The target is the inhibitor I9 domain of subtilisin-like protease 10 from Arthroderma otae.

Target sequence: SYIVVLKNDISSDDFKSHVAWATGVHNANVAKRDVPLAGMQRTFEMDIFKGYSGAFDRATLDDLLKNEQVDYIEPDRM

Starting nanobody (VHH), numbered sequentially rather than by an antibody scheme: QVQLVESGGGLVQPGGSLRLSCAASGFTLTTYVMYWVRQAPGKGPEWLSHMYPDGIRIKYTDSVKGRFTISRDNAKNTLYLQMNSLKPDDTAVYYCVALELSYDVRPYWGQGTQVTVSS

Structure prediction before any mutation:
């Protein structure tokens, strides 16, 4: 799994739109490639941090990294 | 036990400088995203700066860019905030925050150190 960290200046409305978009990107990539990954798992909206975790394939991660709202992607260290 | 202890606050004249320290124990700070946050009286917390675990990706809010510098000393497990060209608007309690990027993302806050910028 991966943790996607968004830029600190993202609004709550833009965060919700981003999460919806990211879910759609995953669903499209899974449908196209028949990859058995769950996608979006948890969202985090705190005063100093907005982001989400998920099981995403490389195609989805590449698409997420292109989005200007994404600050950093980290492998989940569970 | 995760603990963060800030120090280095005090009274300083406008235009002056201070260096804040955040001593970490119970974890290695190079494995967390480290933040500086401040809170002025009657206001919510304001994010100032953060440093990712690699120590390379560093971000600043616009109001402190060019004046404040985040850094760390891995041997001392200590985070720093060098504050230059201080203004009365910088008066606040300054907090160090460690964010663990894991399945259950969790922030750990220090107790804070008071910075007062006044003539």
């Amino acid at each position: 799994s991966y943790i996607v960290v968004l830029k600190n200046d993202i609004s709550s409305d833009d965060f919700k739109s981003h999460v919806a978009w990211a879910t759609g990107v995953h669903n499209a990539n899974v449908a196209k490639r028949d990859v058995p990954l769950a996608g979006m798992q948890r969202t985090f909206e705190m005063d100093i941090f907005k982001g989400y975790s998920g099981a995403f394939d490389r195609a989805t991660l590449d698409d997420l990294l292109k989005n200007e709202q994404v600050d950093y992607i980290e492998p989940d260290r569970m | 036990q995760v603990q963060l202890v800030e120090s280095g606050g005090g009274l300083v004249q406008p235009g002056g400088s201070l260096r804040l320290s955040c001593a970490a124990s119970g974890f290695t700070l190079t494995t967390y995203v480290m933040y500086w946050v401040r809170q002025a009286p009657g206001k919510g917390p304001e994010w100032l700066s953060h440093m990712y675990p690699d120590g390379i990706r560093i971000k600043y809010t616009d109001s402190v860019k060019g004046r404040f510098t985040i850094s760390r000393d891995n041997a001392k497990n200590t985070l720093y905030l060098q504050m230059n060209s201080l203004k009365p608007d910088d008066t606040a309690v300054y907090y160090c925050v460690a964010l663990e990027l894991s399945y259950d993302v969790r922030p750990y806050w220090g107790q804070g150190t008071q910075v007062t910028v006044s003539s």

Every structure and every change in binding described here is a computed prediction, not a measurement.

## Mutant 1

Q: The parent, meaning the best design so far, is the starting nanobody. In which direction do Y35G in its CDR1 and Y103R in its CDR3 shift predicted affinity?

A: Downward, so both are dropped. The mutations remove two aromatic rings and add a positive charge, but neither parent nor mutant can be placed reliably on the target, so contacts cannot explain the decline.

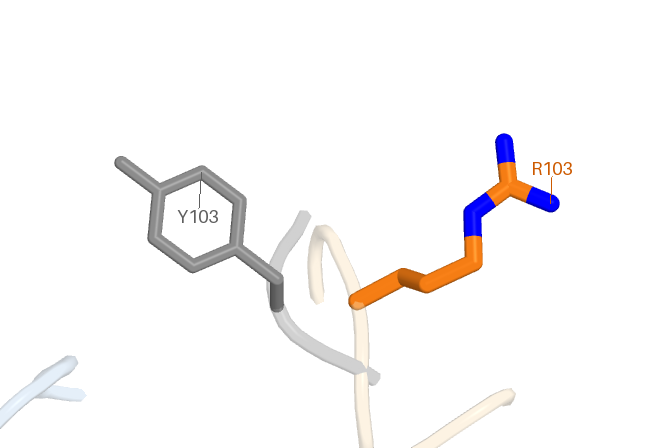
Y103R, with the old binder laid onto the new pose, old side chain gray and new one orange; target residues, blue in these close-ups, are too distant to be drawn. These views use one predicted model apiece and draw its polar contacts as dashes; some don't hold up in repeat predictions, and the text doesn't count them.

## Mutant 2

Q: Is Y35F in CDR1 with V105L in CDR3 predicted to improve binding, or is it a liability?

A: It's a predicted liability, and the parent stays. These are conservative mutations, removing a hydroxyl and lengthening a hydrophobic side chain. The binding arrangement remains uncertain, leaving no contact to blame.

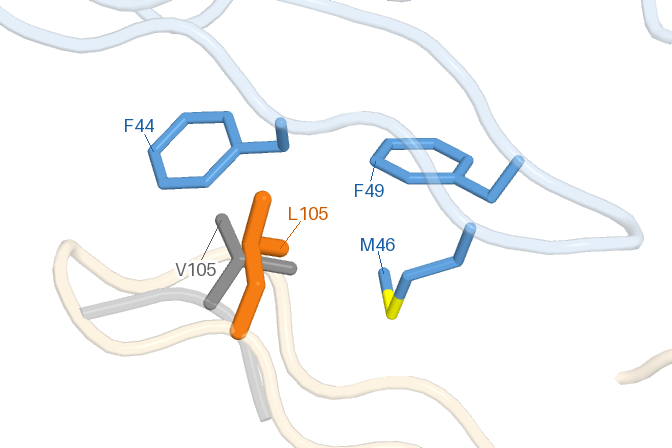
V105L beside target Phe44, Met46 and Phe49.

## Mutant 3

Q: Are T31S, R57W and Y103V, one in each CDR, likely to make the binder stickier toward the target?

A: No, likely less sticky, and none is kept. Two side chains shrink, and a charged one in CDR2 becomes a bulky aromatic. With no dependable model of the complex, the cause is unclear.

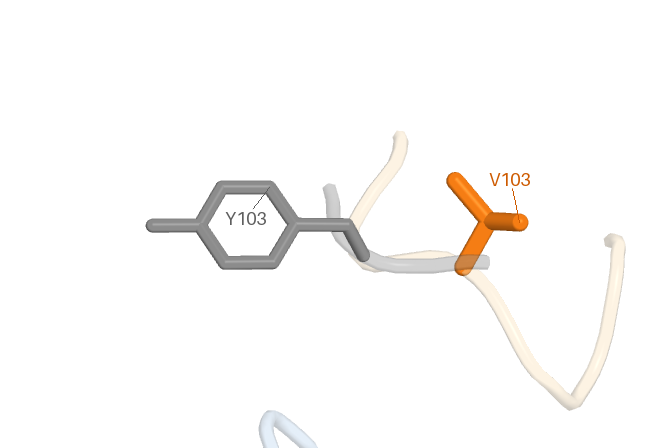
Y103V, with the old binder laid onto the new pose and no target residue near enough to draw.

## Mutant 4

Q: Would Y52S in CDR2 with V105G in CDR3 be a gain or a loss for predicted binding?

A: A loss, so the parent is retained. Both mutations strip away surface that could be buried, though that is only a guess at the reason, since the binder still has no settled position.

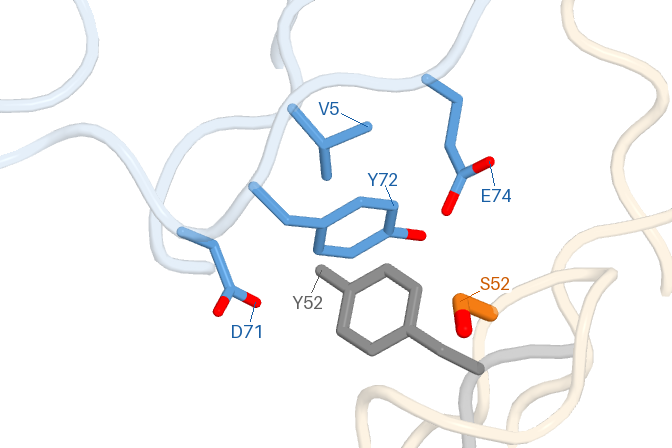
Y52S with target Val5, Asp71, Tyr72 and Glu74.

## Mutant 5

Q: Is a mutant with H50R and P53R in CDR2 and Y103R in CDR3 likely to gain or lose affinity?

A: Likely neither; affinity probably holds, and the parent stays. There are now contacts to read, however. Binder Arg50 forms a salt bridge with target Asp71, and binder Arg53 another with target Glu74, while binder Arg103 makes a backbone hydrogen bond to target Asp76. Positive charge complements this acidic stretch, yet these pairings bring no net predicted gain here.

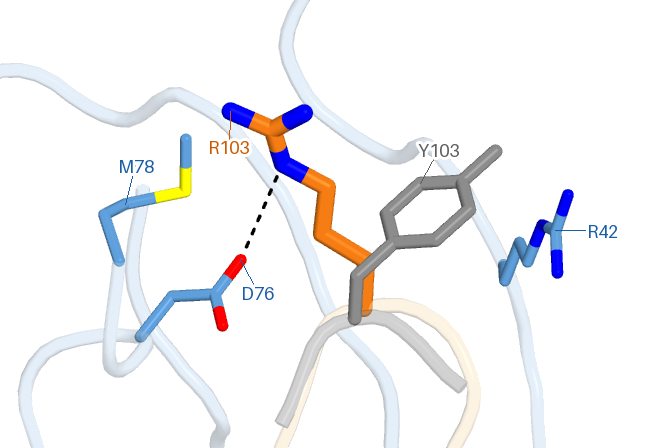
Y103R with target Arg42, Asp76 and Met78.

## Mutant 6

Q: Are H50R and Y52L in CDR2, with S102T in CDR3, predicted to undermine whatever hold the parent has on the target?

A: No, they are predicted to strengthen it greatly, and this mutant becomes the parent. Where no contacts could be trusted before, binder Arg50 pairs with target Asp71 and lies against target Tyr72. Binder Leu52 meets the same ring, and binder Thr102 touches target Met78.

Arginine offers both a charged tip for the acid and a long stem for the ring. Mutant 5 also has Arg50, without a gain, so its companions probably matter, though no single mutation can be credited.

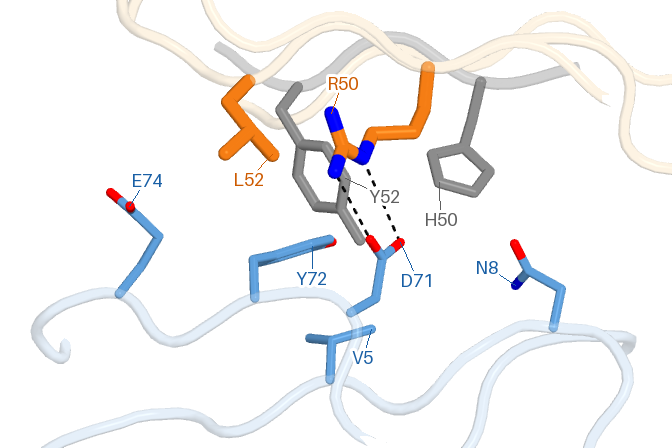
Y52L and H50R with target Val5, Asn8, Asp71, Tyr72 and Glu74.

## Mutant 7

Q: Which way do Y35F in CDR1 and L101W in CDR3 move predicted affinity?

A: Sharply downward, and both are discarded. In the parent, binder Tyr35 rests on target Phe49 and hydrogen-bonds to target Tyr72. Binder Leu101 fits against target Ile3 and Glu74, with a backbone-to-backbone hydrogen bond to target Arg77. The mutant has no reliable placement. Phenylalanine lacks the bonding hydroxyl, and tryptophan may be too large for the leucine's space; either could contribute.

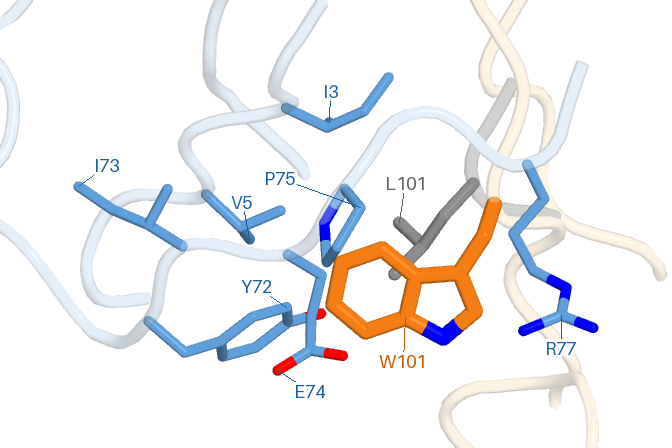
L101W laid onto the parent's pose, among target residues including Ile3, Val5, Glu74 and Arg77.

## Mutant 8

Q: Should P53N in CDR2 with V97M in CDR3 improve predicted binding, or prove a liability?

A: It's a liability in the prediction, so the parent stands. Binder Pro53 only grazes target Glu74, and asparagine does little more, brushing it and target Arg77. Binder Met97 keeps the valine's contact with target Phe49, but binder Tyr35 loses its own. The longer methionine may crowd a neighbor away from that shared ring.

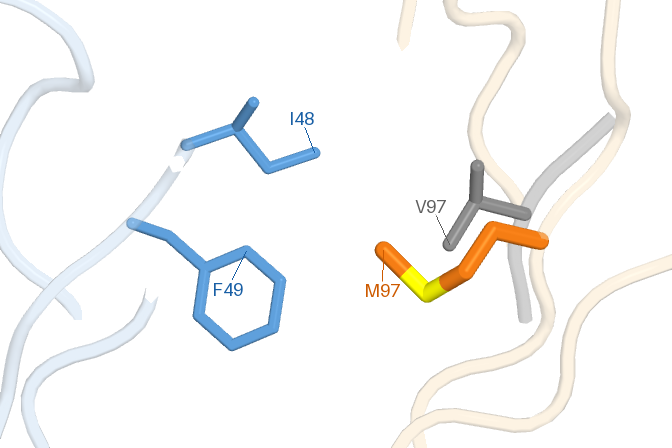
V97M beside target Ile48 and Phe49.

## Mutant 9

Q: Is the binder likely to be stickier with T31R in CDR1 and L52P in CDR2?

A: No, likely far less sticky, and neither is kept. The parent's Thr31 just reaches target Arg77, and its Leu52 sits against target Tyr72. The mutant's position becomes uncertain. Plausibly, the new arginine is repelled by target Arg77, or proline distorts CDR2 and gives up the leucine's contact.

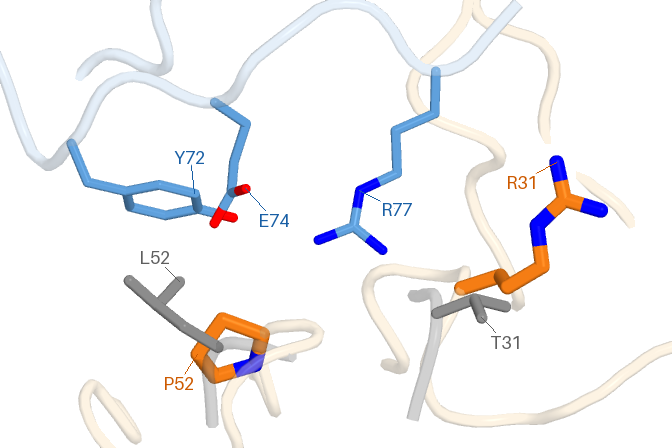
L52P and T31R with target Tyr72, Glu74 and Arg77.

## Mutant 10

Q: Would T31S, R50Y and Y103F, spread across the three CDRs, be a predicted gain or loss?

A: A loss, leaving the parent in place. Binder Ser31 skims target Arg77 as threonine does. Binder Tyr50 still contacts target Tyr72, but offers target Asp71 a hydrogen bond in place of a salt bridge. Binder Phe103 keeps the backbone bond to target Asp76, trades the one to target Arg42 for packing, and leaves target Met78. The missing charge pair is a plausible cost, though it is not tested alone.

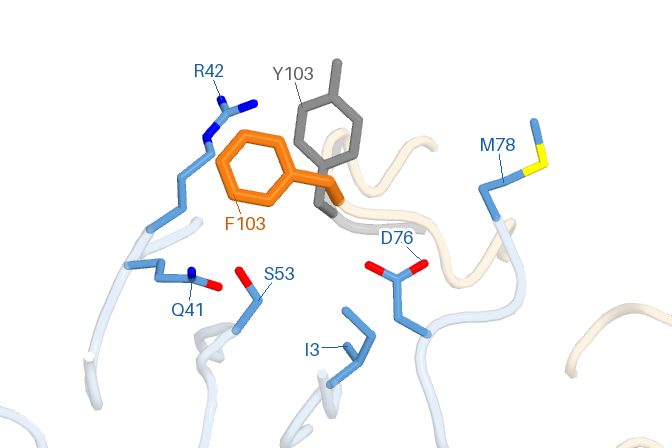
Y103F among target residues including Arg42, Ser53, Asp76 and Met78.

## Mutant 11

Q: With P53R in CDR2 and P107A in CDR3, is the binder likely to gain or lose affinity?

A: Likely to gain, and this mutant is the new parent. Where proline hardly reaches target Glu74, binder Arg53 lies along it, forms a salt bridge with it and hydrogen-bonds to the backbone of target Pro75. Binder Ala107 keeps the proline's contact with target Phe49 but not with Met46. Elsewhere, binder Leu99 picks up target Val5, while binder Thr102 loses target Met78.

The arginine's reach and charge offer an appealing explanation, but the alanine may share the credit.

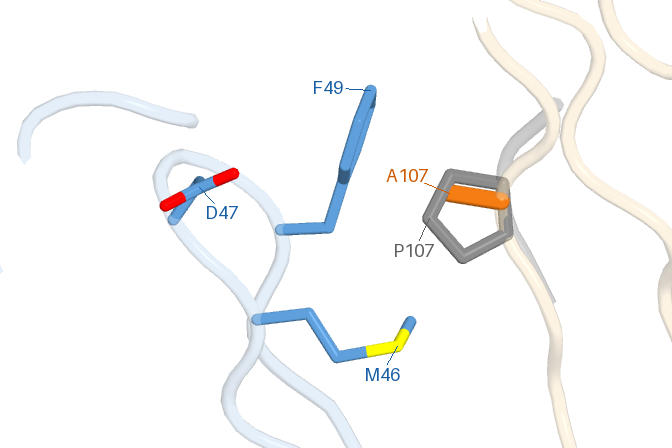
P107A with target Met46, Asp47 and Phe49.

## Mutant 12

Q: Are T102D and Y103F, both in CDR3, expected to undermine what the parent does well?

A: No, the mutant keeps pace in the prediction, and the parent is retained. Binder residue 102 makes only glancing contacts as either threonine or aspartate, including with target Ile3 and Asp76. Binder Phe103 stays against target Arg42 and adds Gln41, but loses the tyrosine's backbone bonds to target Ser53 and Asp76. This part of the loop seems tolerant, unless the effects cancel.

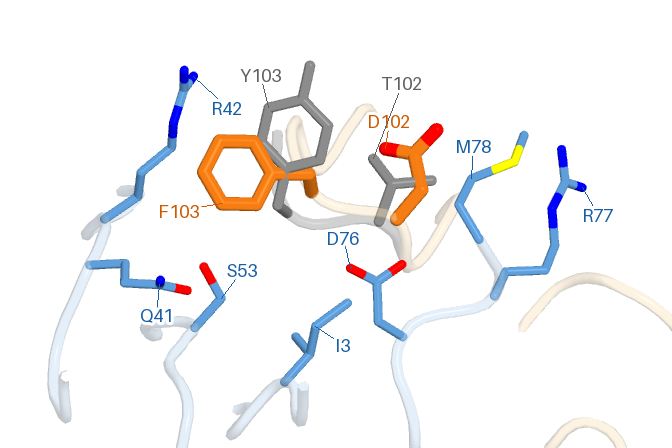
Y103F and T102D among target residues including Gln41, Arg42, Asp76 and Met78.

## Mutant 13

Q: In which direction do Y32T in CDR1, and R50E and L52N in CDR2, shift predicted affinity?

A: Steeply downward, so all are dropped. Binder Glu50 puts a negative charge beside target Asp71, probably turning attraction into repulsion. Binder Asn52 hydrogen-bonds to target Tyr72 instead of packing against it, and Thr32 loses the tyrosine's faint touch on target Arg77.

The disruption spreads: binder Val33 and Tyr35 let go of target Tyr72, and Tyr35 also leaves target Phe49. New contacts with target Ile48 and a salt bridge from binder Arg57 to target Asp71 apparently cannot compensate.

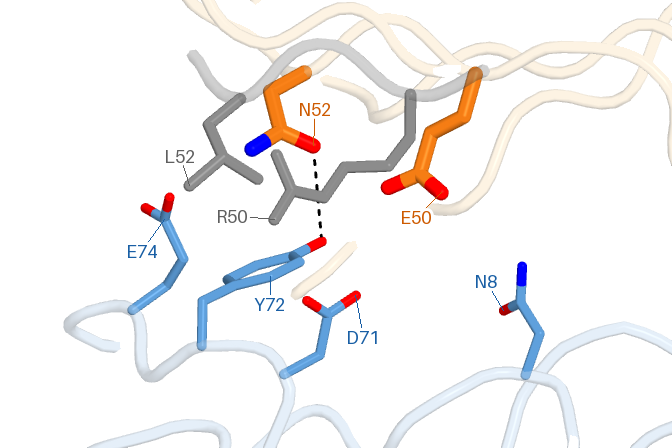
R50E and L52N with target Asn8, Asp71, Tyr72 and Glu74.

## Mutant 14

Q: Is the CDR3 pair E100R and Y103R predicted to improve binding, or to be a liability?

A: It improves predicted binding, and both mutations join the parent. Binder Glu100 only brushes target Arg77, whereas Arg100 settles against target Met78, as binder Tyr32 now does too. Binder Arg53 gains a hydrogen bond to the backbone of target Arg77.

Binder Arg103 keeps the backbone bond to target Asp76 but gives up target Arg42 and Ser53, and binder Asp104 loses its salt bridge to that arginine. Better packing around target Met78 may outweigh these losses, and a more positive loop may suit the nearby acids.

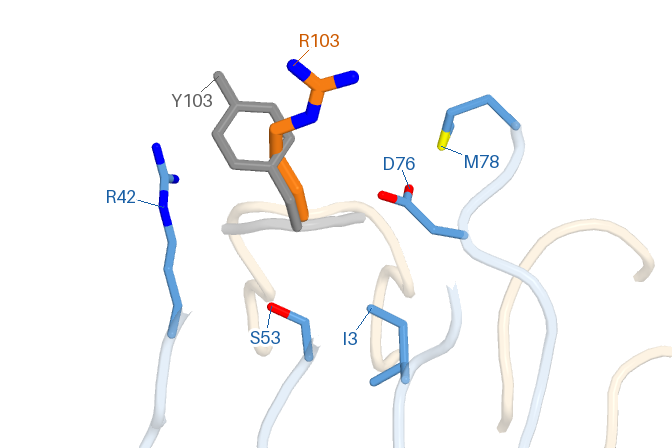
Y103R with target Ile3, Arg42, Ser53, Asp76 and Met78.

## Mutant 15

Q: Are Y35I in CDR1 and L52K in CDR2 likely to make the binder stickier?

A: No, likely much less sticky, and the parent stays. Binder Ile35 merely grazes target Ile48, losing the tyrosine's contact with target Phe49 and hydrogen bond to target Tyr72. Binder Lys52 still lies against Tyr72, but binder Val33 and Arg50 no longer do, and binder Tyr32 leaves target Met78. CDR3 gains contacts, including a restored salt bridge from binder Asp104 to target Arg42, but these seem poor substitutes for the packing around the two target rings.

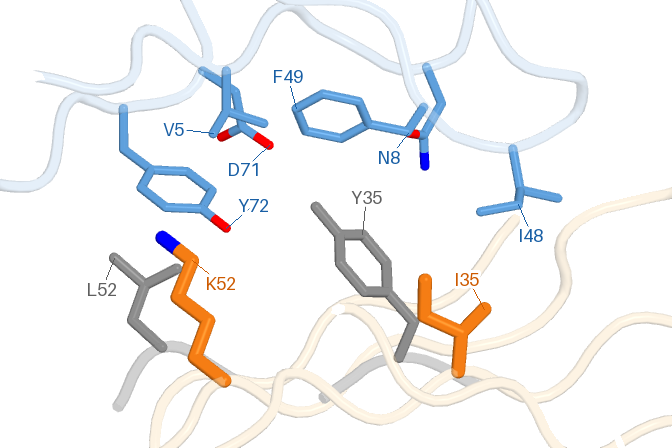
Y35I and L52K among target residues including Ile48, Phe49, Asp71 and Tyr72.

## Mutant 16

Q: Would R50H and R53Y in CDR2, with R100E in CDR3, be a gain or a loss for predicted binding?

A: A large loss, so the arginines stay. Binder His50 forms no salt bridge and scarcely meets target Asp71 or Tyr72. Binder Tyr53 rests on target Glu74 and Arg77 without the arginine's salt bridge or hydrogen bonds, and Glu100 is left with a faint touch on target Met78. Framework Trp109 of the binder also releases target Asp47.

Binder Arg103 gains a salt bridge to target Asp76, among other new contacts, but removing so much positive charge opposite an acidic surface probably costs more.

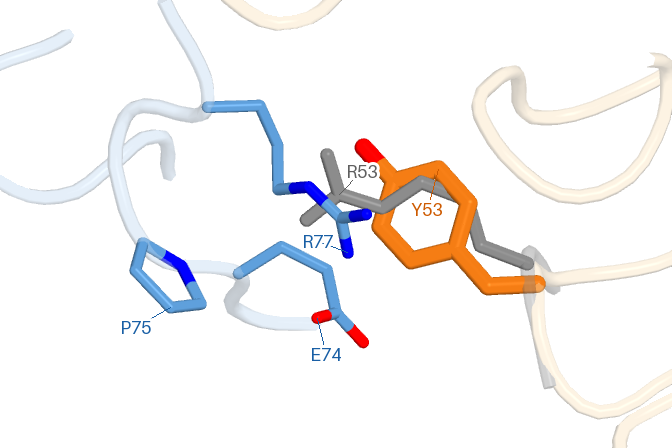
R53Y with target Glu74, Pro75 and Arg77.

## Mutant 17

Q: Is a mutant carrying Y35I in CDR1, plus V97G and L99I in CDR3, likely to gain or lose affinity?

A: Likely to lose a great deal, and it is set aside. In the parent, all three binder residues press against target Phe49, and Tyr35 also bonds to target Tyr72. The mutant cannot be positioned with confidence. Removing a ring, deleting a side chain and moving a branch point together probably dismantles the hydrophobic cradle around Phe49.

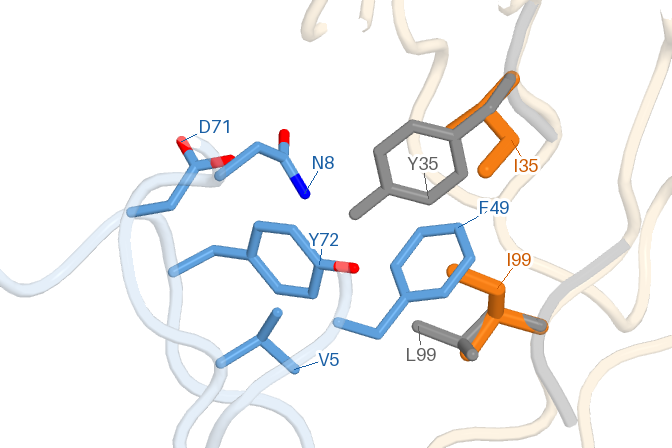
Y35I and L99I laid onto the parent's pose, with target residues including Val5, Phe49 and Tyr72.

## Mutant 18

Q: Are V33I, R53Y and V105Y, one per CDR, predicted to undermine the parent's grip on the target?

A: Yes, severely in the prediction, and none is carried forward. Binder Ile33 keeps the valine's contact with target Tyr72. Binder Tyr53 again lacks the salt bridge to target Glu74 and the hydrogen bonds to the target backbone. Binder Tyr105 holds target Phe44 and Met46 but exchanges Ile3 for Phe49.

Farther off, binder Tyr32 and Arg100 leave target Met78, and binder Trp109 loses its hydrogen bond to target Asp47. The lost arginine is a suspect, as is the extra bulk at position 105.

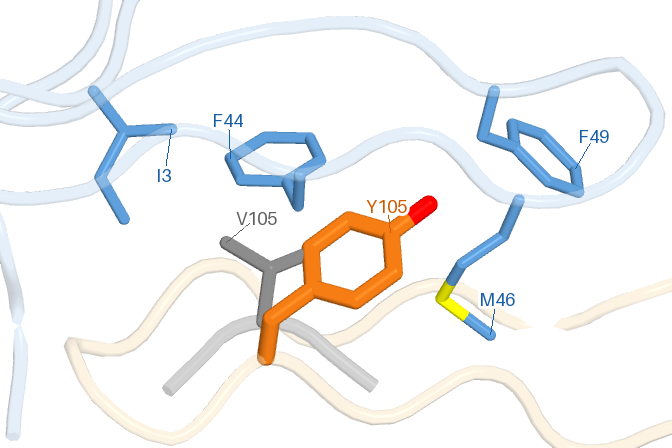
V105Y with target Ile3, Phe44, Met46 and Phe49.

## Mutant 19

Q: Which way do Y35F in CDR1 and L99I in CDR3 shift predicted affinity?

A: Far downward, so the parent remains. Binder Ile99 still touches target Phe49, as leucine does. Binder Phe35, however, contacts target Asn8 and Ile48 instead of Phe49 and Tyr72. Binder Val33 and Arg50 come off target Tyr72, and binder Arg53 loses its packing on target Glu74, while new contacts form around target Asp47 and Ile48.

The tyrosine's hydroxyl may hold the interface in register. Every mutant replacing binder Tyr35 is predicted to bind worse, although each carries another mutation too.

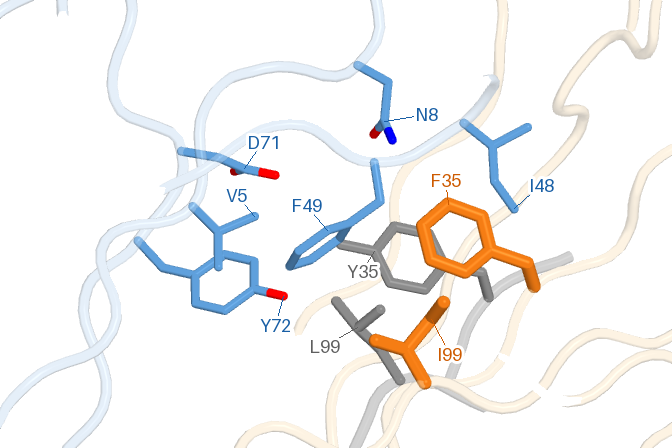
Y35F and L99I among target residues including Asn8, Ile48, Phe49 and Tyr72.

## What the target wants

The best design is mutant 14, which carries H50R, Y52L, P53R, E100R, S102T, Y103R and P107A. It has a confidently modelled interface and is predicted to bind far better than the starting nanobody.

Final sequence: QVQLVESGGGLVQPGGSLRLSCAASGFTLTTYVMYWVRQAPGKGPEWLSRMLRDGIRIKYTDSVKGRFTISRDNAKNTLYLQMNSLKPDDTAVYYCVALRLTRDVRAYWGQGTQVTVSS

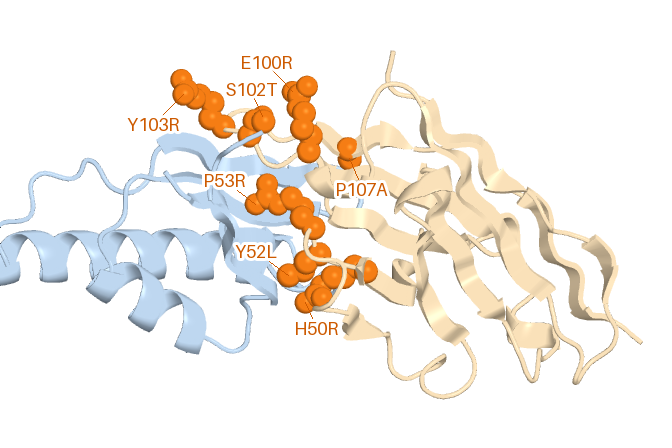
The whole final complex, target pale blue and binder pale orange, with side chains that differ from the start as orange spheres.

The predictions favor close packing around two aromatic residues on the target's strands. Target Phe49 is enclosed by binder Tyr35, Val97, Leu99 and Ala107, and target Tyr72 by binder Val33, Arg50 and Leu52. Tyrosine at binder position 35 links the two sites, with its ring on one and a hydrogen bond to the other.

They also favor long, positive side chains in CDR2. Binder Arg50 and Lys59 pair with target Asp71, while binder Arg53 and Arg57 pair with target Glu74.

Modest hydrophobic residues suit the neighboring surface, where binder Leu101 and Val105 together cover target Ile3, Phe44 and Met46. Binder Tyr32, Arg100 and Thr102 gather around target Met78, and the binder's framework contributes Val37 and Pro45 against target Ile48, Trp47 against target Asn8, and Trp109 against target Asp47.

Since the mutations always come in groups, the warnings are inferences. The predictions disfavor replacing binder Tyr35, removing or reversing the charge at 50, putting tyrosine in place of Arg53, using polar residues or proline at 52, and adding bulk at 97, 101 or 105. Binder positions 102 and 103 appear to leave more room for variation.